Shaping a small binder for a tail fiber assembly protein

A phenylalanine on a strand of the tail fiber assembly protein from Enterobacteriaceae sits at the heart of this binding site, offering both an aromatic ring to lean against and a backbone to hydrogen-bond with. Facing it is a 76-residue minibinder, made of two helices joined by an acidic loop. All structures and binding effects described here come from computation, not from measurement.

The target sequence is: MRREVIKMGYVFRPKTGAFYSDLLEADYRAAGTWPGFFVRVTDEDYRNLMDGLAQGKIIIPNKQCYPVLQEPPAPTREELIAEAEEKRRELIESALQSISVIQLKQMNGRSLTEKEVTRLNDVLDYIEALEATETDAAPDIHWPELAA

The starting binder is: MSPEEEIAMFEKDLKQFERLQRRVARRLAAAAAGDDDDDDDDDDLSEEDLAHLYEIFQHNIANSRLLIARLRRELQ

The two are predicted to dock like this:
């Protein structure tokens, strides 16, 4: 009778960086996704690799195709631009949310106070400045600020 | 293998990892809710085993998406 502790075995596919559990080999073979080339990974090494991922490291194959941890590479220019575009989107969403009551008043034909009109225009000017902000300059972007 | 064929292979793997992760997530949710009277064929899998499988799939999904995106950019 085999021990329950040894039910988990792992293989690593260097071409894709994917890990496969022996517990699911039948499922992978039925789907045609079980790797043709792999290296076996010890349980101890697997746990250390997963701990490293939790710390923000990445896994790559070494010269023997065995998975090892590395510090993540510096972001590419394309990644920095994508991050800046996401930040711009988030800032616009947050600004719109900050005036949601004012928007509801307008939709229902209600009058705005002078302070509400000023805040609405400040938020609209801020959004226009955000939309005009060039993300090509990432990471050196001077984001517009909205007064509290 | 051509870049288009590699993308198709990674997309197939990604979908399989996503399906399996959803199955594991359902099993973990059932365990947390105290539903332990289950006739599932995977009765040997402990909650610890399920947590490990979930981590494997999370990594594999993230990695597959990055590889697909990189290959698609190279085709442009």
């Amino acid at each position: 009778m085999r021990r329950e502790v040894i039910k988990m075995g792992y293989v690593f596919r260097p071409k894709t960086g994917a890990f496969y559990s022996d517990l699911l080999e039948a499922d992978y073979r039925a789907a045609g996704t079980w790797p043709g080339f792999f290296v076996r990974v010890t349980d101890e090494d697997y746990r250390n690799l997963m701990d490293g991922l939790a710390q923000g490291k990445i896994i790559i194959p070494n010269k023997q195709c065995y998975p090892v941890l590395q510090e993540p590479p510096a972001p590419t220019r394309e990644e920095l631009i994508a991050e800046a575009e996401e930040k711009r989107r988030e800032l616009i969403e947050s600004a719109l949310q900050s005036i949601s009551v004012i928007q509801l008043k307008q939709m229902n034909g209600r009058s705005l106070t002078e302070k509400e009109v000023t805040r609405l225009n400040d938020v609209l000017d801020y959004i226009e400045a955000l939309e005009a902000t060039e993300t090509d300059a990432a990471p050196d972007i001077h984001w517009p600020e909205l007064a509290a | 293998m051509s870049p288009e064929e590699e993308i198709a292979m990674f997309e197939k793997d990604l979908k399989q990892f996503e399906r399996l992760q959803r199955r594991v997530a359902r099993r973990l949710a059932a365990a947390a809710a105290g539903d332990d009277d289950d006739d599932d064929d995977d009765d040997d899998l402990s909650e610890e085993d399920l947590a490990h499988l979930y981590e494997i799939f999370q990594h594999n999904i993230a990695n597959s998406r990055l590889l697909i995106a990189r290959l698609r950019r190279e085709l442009q």

That phenylalanine is the target's Phe19, and the binder's second helix lies across it. The first helix covers the target's Tyr28 and forms salt bridges nearby. Each candidate carries substitutions in the binder and is compared with the best design so far, which changes only when a candidate beats it.

What does D44A do in the binder's loop? It is predicted to weaken binding, and the model cannot place the candidate reliably. Asp44 has no lasting contact with the target, so the contacts do not explain the result.

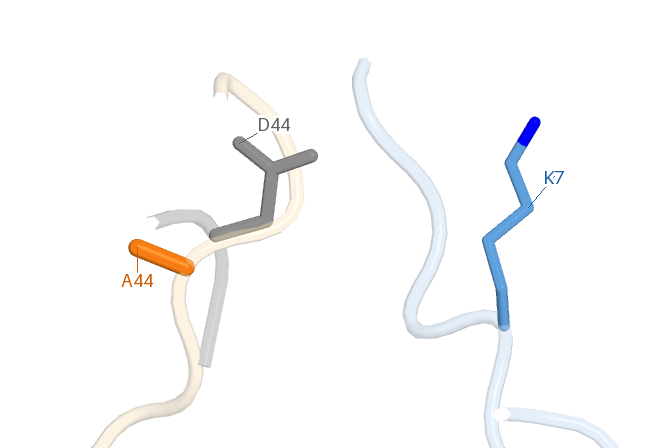
D44A is shown near the target's Lys7, with the old side chain gray, the new one orange and target residues blue. Dashes in these pictures mark polar contacts in a single prediction; some don't hold up in repeat predictions, and the text doesn't count them.

How does F57Y fare in the second helix? It is computed to be strongly unfavorable. The binder's Phe57 rests against the target's Leu24, whereas the tyrosine version finds no dependable binding position. The added hydroxyl may be hard to accommodate in this nonpolar contact.

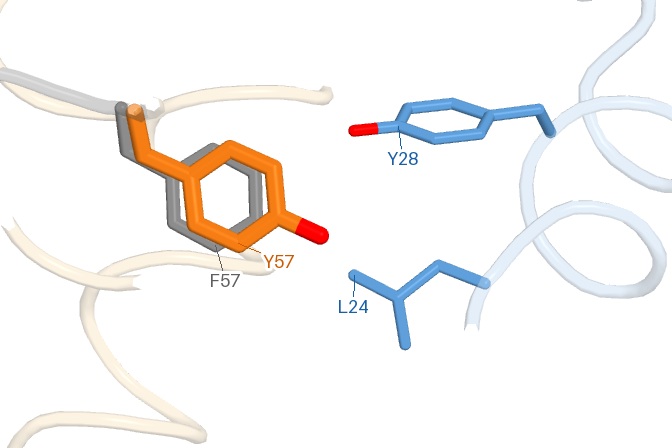
F57Y is laid onto the earlier design's pose, beside the target's Leu24 and Tyr28.

What about L53V, one turn earlier? The candidate is far less likely to bind, by the model. The binder's Leu53 also leans on the target's Leu24, and with valine the placement becomes uncertain. Valine is shorter and branches next to the backbone, which may cost both reach and helix stability.

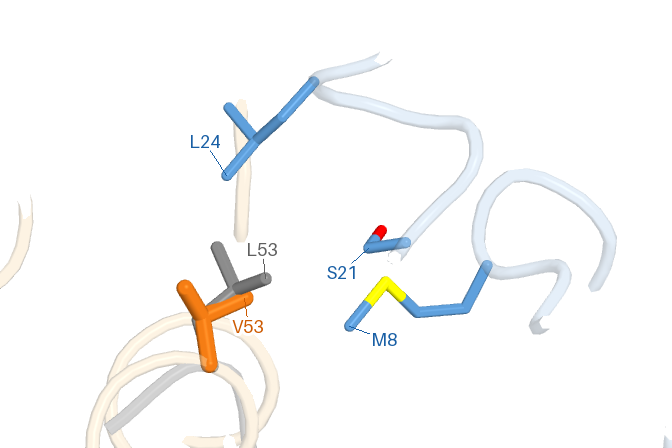
L53V is laid onto the earlier design's pose, beside the target's Met8, Ser21 and Leu24.

What follows from N60V in the same helix? The predicted effect is strongly negative. The binder's Asn60 lies against the target's Ala18 and hydrogen-bonds to the backbone of Phe19. Valine's side chain cannot make that bond, which may be part of why no clear binding arrangement emerges.

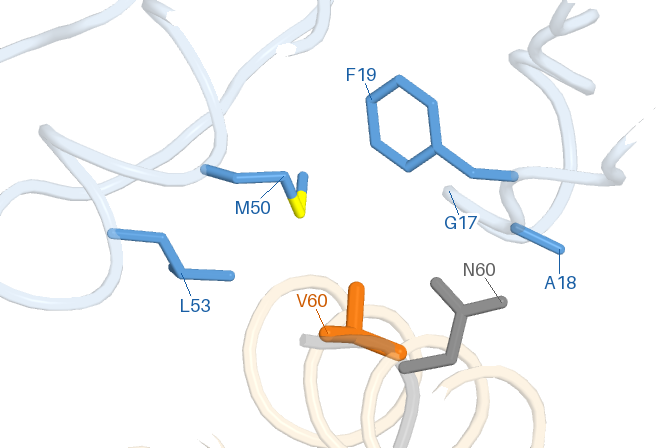
N60V is shown with the target's Gly17, Ala18 and Phe19.

How do D44R in the loop and L53I in the second helix work together? They are predicted to weaken binding greatly, leaving the complex ill defined. Asp44 has no stable contact to lose, while the binder's Leu53 touches the target's Leu24. Isoleucine branches early, as valine does, but both positions have already proved sensitive, so either substitution could be responsible.

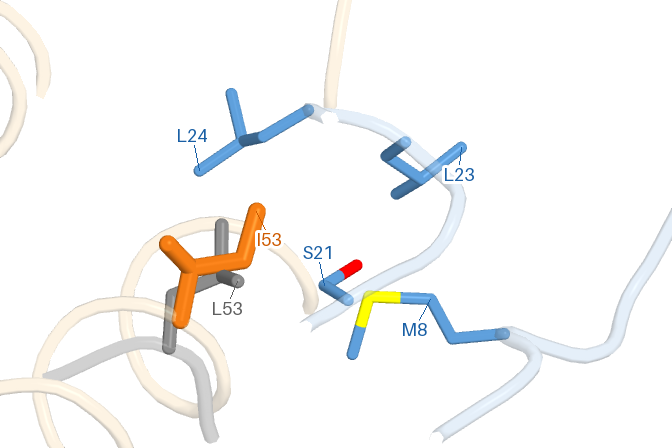
L53I is shown with the target's Met8, Ser21, Leu23 and Leu24.

What does D13E bring to the first helix? It is predicted to strengthen binding, and the candidate becomes the best design so far. Like Asp13, the binder's Glu13 forms a salt bridge with the target's Arg13, but it also reaches the target's Thr33. The extra methylene seems to add packing while preserving the charge pair, although the binder's Leu53 slips away from the target's Leu24.

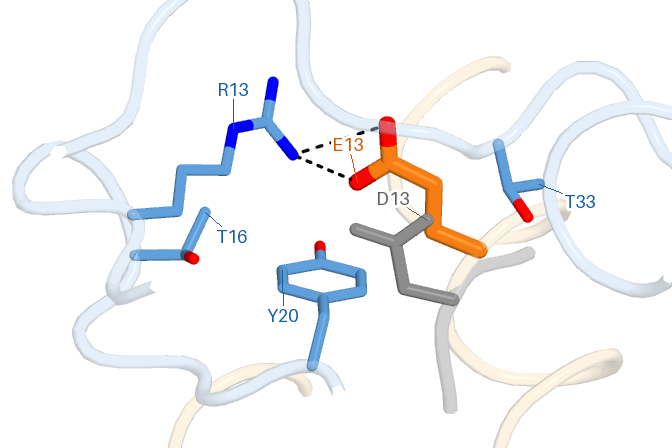
D13E is shown with the target's Arg13, Tyr20 and Thr33.

What happens with E6S and F17V, both in the first helix? The pair is computed to be highly unfavorable, with no reliable placement. Beforehand, the binder's Glu6 pairs with the target's Lys15, and its Phe17 nestles among the target's Ala18, Tyr20 and Tyr28. Serine lacks the charge and valine the broad ring, and either loss could matter.

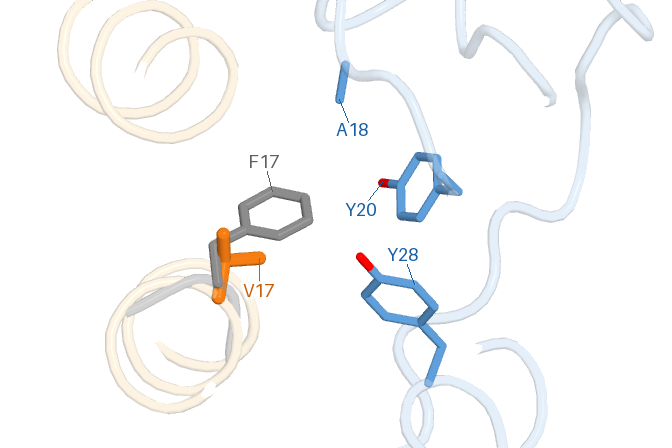
F17V is laid onto the earlier design's pose, beside the target's Ala18, Tyr20 and Tyr28.

How does L20A, further along that helix, compare? By the model, it makes the candidate much less likely to bind. The binder's Leu20 spans the target's Leu24, Asp27 and Tyr28, and with alanine the model no longer settles on a position. A lone methyl group probably leaves too much of this surface uncovered.

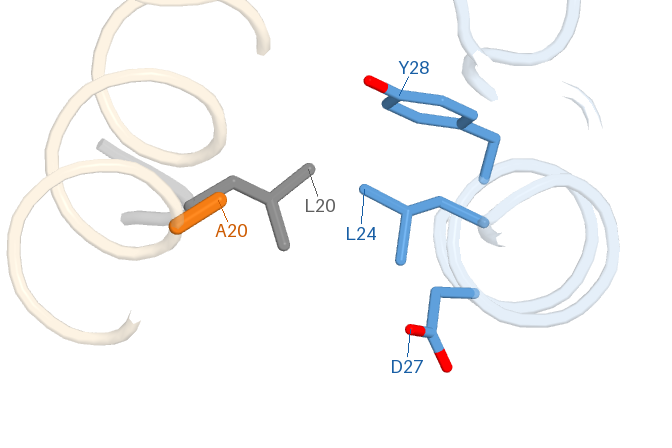
L20A is shown with the target's Leu24, Asp27 and Tyr28.

What comes of F17L in the first helix with D38E in the loop? The predicted effect is large and negative. Where the binder's Phe17 meets the target's Ala18, Tyr20 and Tyr28, leucine only grazes Tyr28. The binder's Lys12 and Gln16 also lose packing, though its Leu53 regains the target's Leu24. Neither acid at position 38 holds a contact, so the missing ring is the likelier cause, but it is not tested alone.

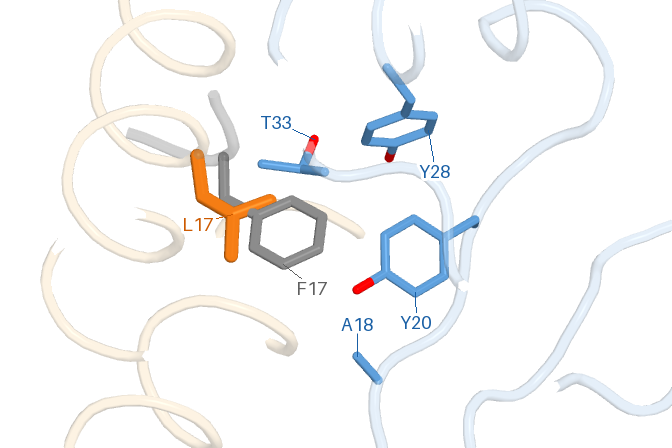
F17L is shown with the target's Ala18, Tyr20, Tyr28 and Thr33.

How do N60S and L67Q fare in the second helix? Together they are predicted to weaken binding sharply. The binder's Ser60 keeps the hydrogen bond to the target's Phe19 backbone but gives up Ala18, while Gln67, like Leu67, just brushes the target's Thr16. Elsewhere, new contacts form with the target's Tyr20 and Met8, but the salt bridge to its Lys15 disappears. Position 60 may need asparagine's size as well as its polarity, though L67Q could share the blame.

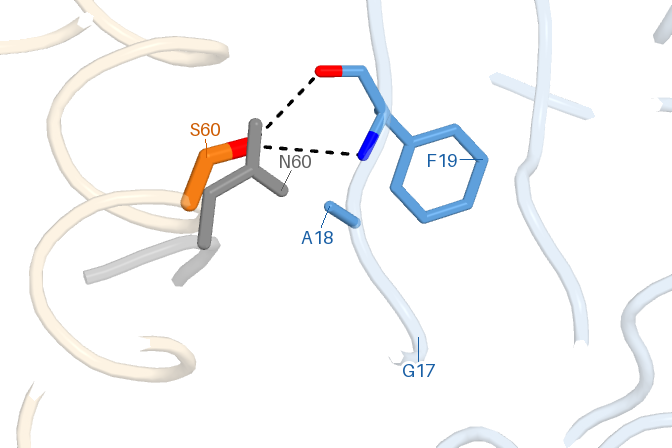
N60S is shown with the target's Gly17, Ala18 and Phe19.

What if F10Y in the first helix accompanies F57Y? This candidate is far less likely to bind, by the model, and cannot be positioned with confidence. The binder's Phe10 lies against the target's Lys15 and Thr16, and its Phe57 against Leu24. Since F57Y alone is so costly, little can be concluded about tyrosine at position 10.

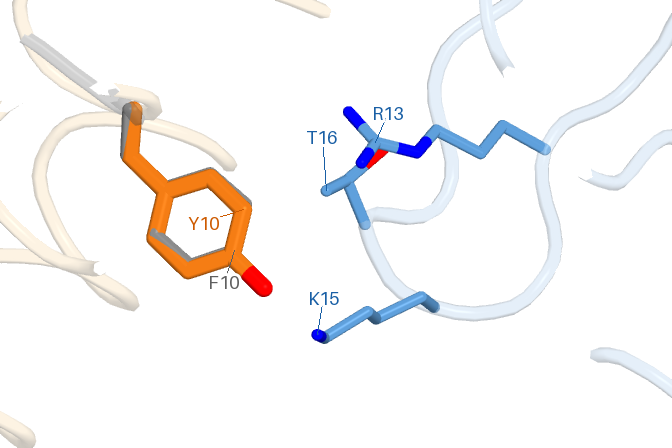
F10Y is laid onto the earlier design's pose, beside the target's Arg13, Lys15 and Thr16.

What does R23I do in the first helix? It is computed to be unfavorable. The binder's Arg23 forms a salt bridge with the target's Asp27, whereas isoleucine makes no lasting contact. Packing against the target's Ala31 and Leu23 also fades, suggesting that the charge pair helps hold this edge in place.

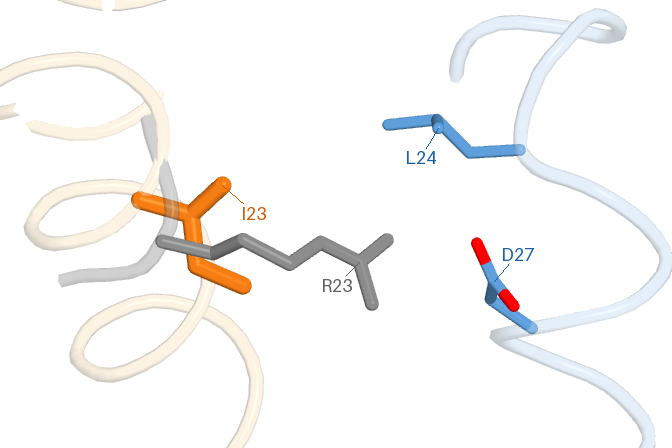
R23I is shown with the target's Leu24 and Asp27.

How about D42M in the loop with H59Y in the second helix? They are predicted to strengthen binding greatly, and both are carried forward. The binder's Tyr59 keeps histidine's hydrogen bond to the target's Gly17 backbone and its contact with Phe19, and extends to the target's Leu53 and Ile59. The binder's Met42 lightly touches the target's Leu24, where Asp42 had no regular contact, while its Leu45 leaves the target's Leu23. The larger ring plausibly covers the hydrophobic patch better, though the gain belongs to the pair.

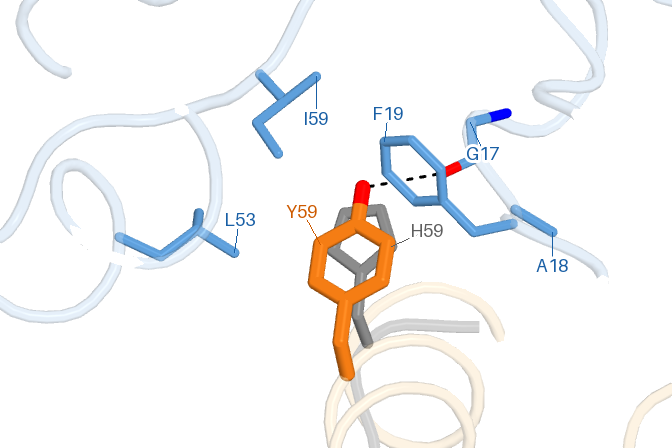
H59Y is shown with the target's Gly17, Phe19, Leu53 and Ile59.

What results from D49Q and H52T, early in the second helix? The predicted effect is positive, and both join the best design so far. Each position keeps its contact with the target's Met8, while Gln49 adds the target's Leu23 and Thr52 adds its Tyr10. The binder's Met42 and Leu45 settle against the target's Leu24 and Leu23, and its Leu20 meets Asp27, though its Gln16 leaves Tyr28. A neutral amide and a compact threonine may suit this largely nonpolar surface, but their contributions cannot be separated.

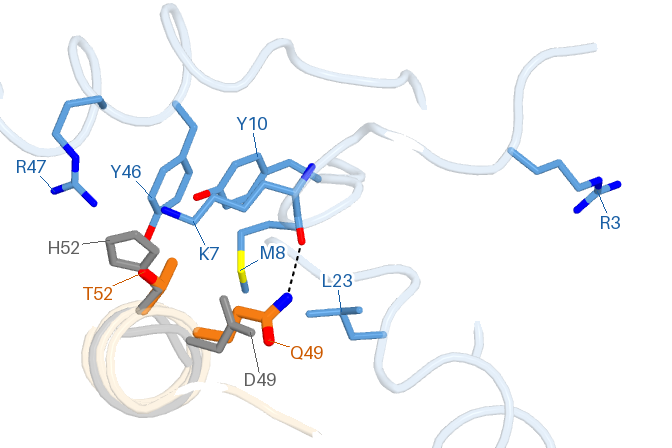
H52T and D49Q are shown with target residues including Met8, Tyr10 and Leu23.

How does L53Q fare in this setting? It is computed to be unfavorable. The binder's Leu53 now touches the target's Met8 and Leu24; glutamine keeps Leu24 and hydrogen-bonds to the target's Ser21, but loses Met8. The new bond apparently does not repay the lost hydrophobic contact. Taken with valine and isoleucine, this suggests that both leucine's shape and its nonpolar character count.

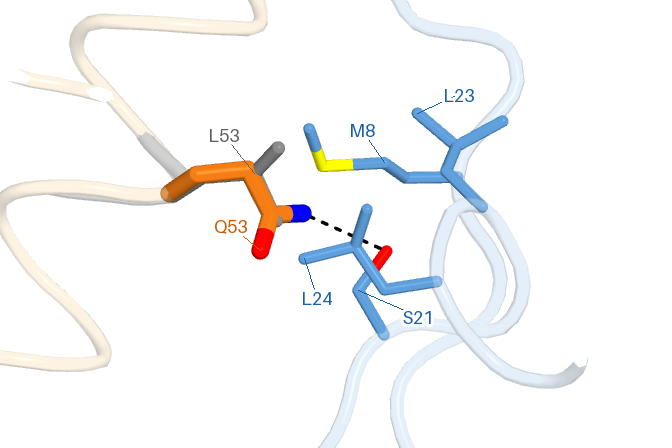
L53Q is shown with the target's Met8, Ser21 and Leu24.

What happens with E13D in the first helix and Y59M in the second? The candidate is less likely to bind, by the model. The binder's Asp13 keeps the salt bridge to the target's Arg13 but loses Thr33. Its Met59 touches the target's Phe19 and Met50, giving up the Gly17 hydrogen bond and the target's Leu53 and Ile59. The binder's Lys12 and Gln16 gain contacts, while its Glu55 and Asn63 lose some. Because E13D undoes an earlier gain, methionine's own effect is uncertain.

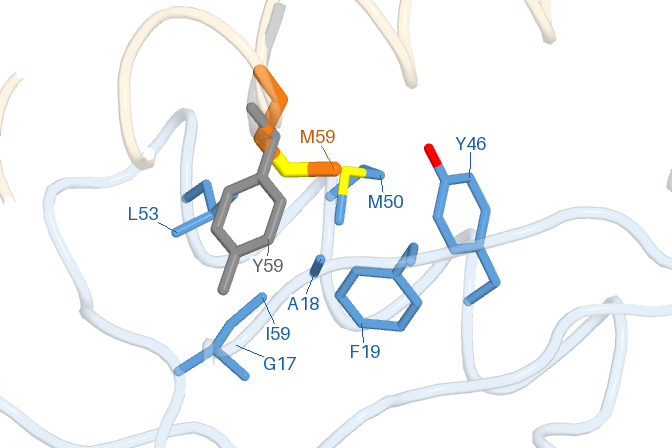
Y59M is shown with the target's Gly17, Phe19, Met50, Leu53 and Ile59.

The best design overall carries D13E, D42M, D49Q, H52T and H59Y. It is predicted to bind far better than the starting design, with a confidently modelled interface.

Its sequence is: MSPEEEIAMFEKELKQFERLQRRVARRLAAAAAGDDDDDDDMDDLSEEQLATLYEIFQYNIANSRLLIARLRRELQ

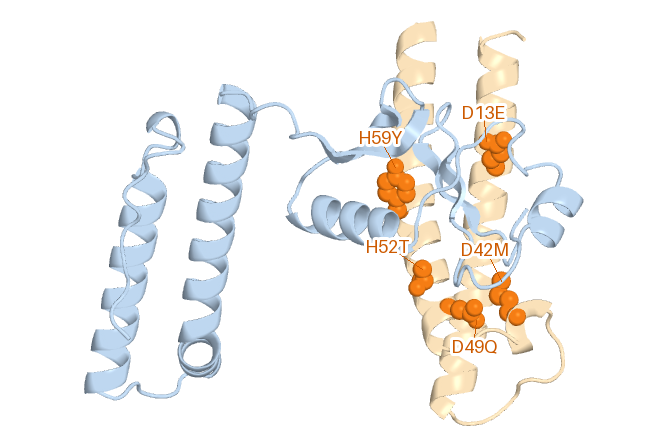
The whole final complex is shown with the target pale blue, the binder pale orange and the side chains that differ from the start as orange spheres.

Against this target, the predictions favor hydrophobic coverage held in place by well-positioned polar groups. Around the target's Tyr28 and Leu24, the binder does best with phenylalanine at 17 and 57 and leucine at 20 and 53. Around the target's Phe19, the favored design uses Ile56 for packing, and Tyr59 and Asn60 to combine packing with hydrogen bonds to the target's backbone. At the edges, the predictions favor glutamate at 13 for the target's Arg13 and arginine at 23 for its Asp27. Met42, Gln49 and Thr52 suit the surface around the target's Met8, Leu23 and Leu24, though each is tested only in a pair.

The predictions argue against shrinking the central hydrophobic side chains, adding a hydroxyl at 57, putting early-branching or polar residues at 53, and giving up the salt bridge at 23 or the hydrogen bond at 60. Even the binder's Asp44, with no steady partner on the target, appears best left in place.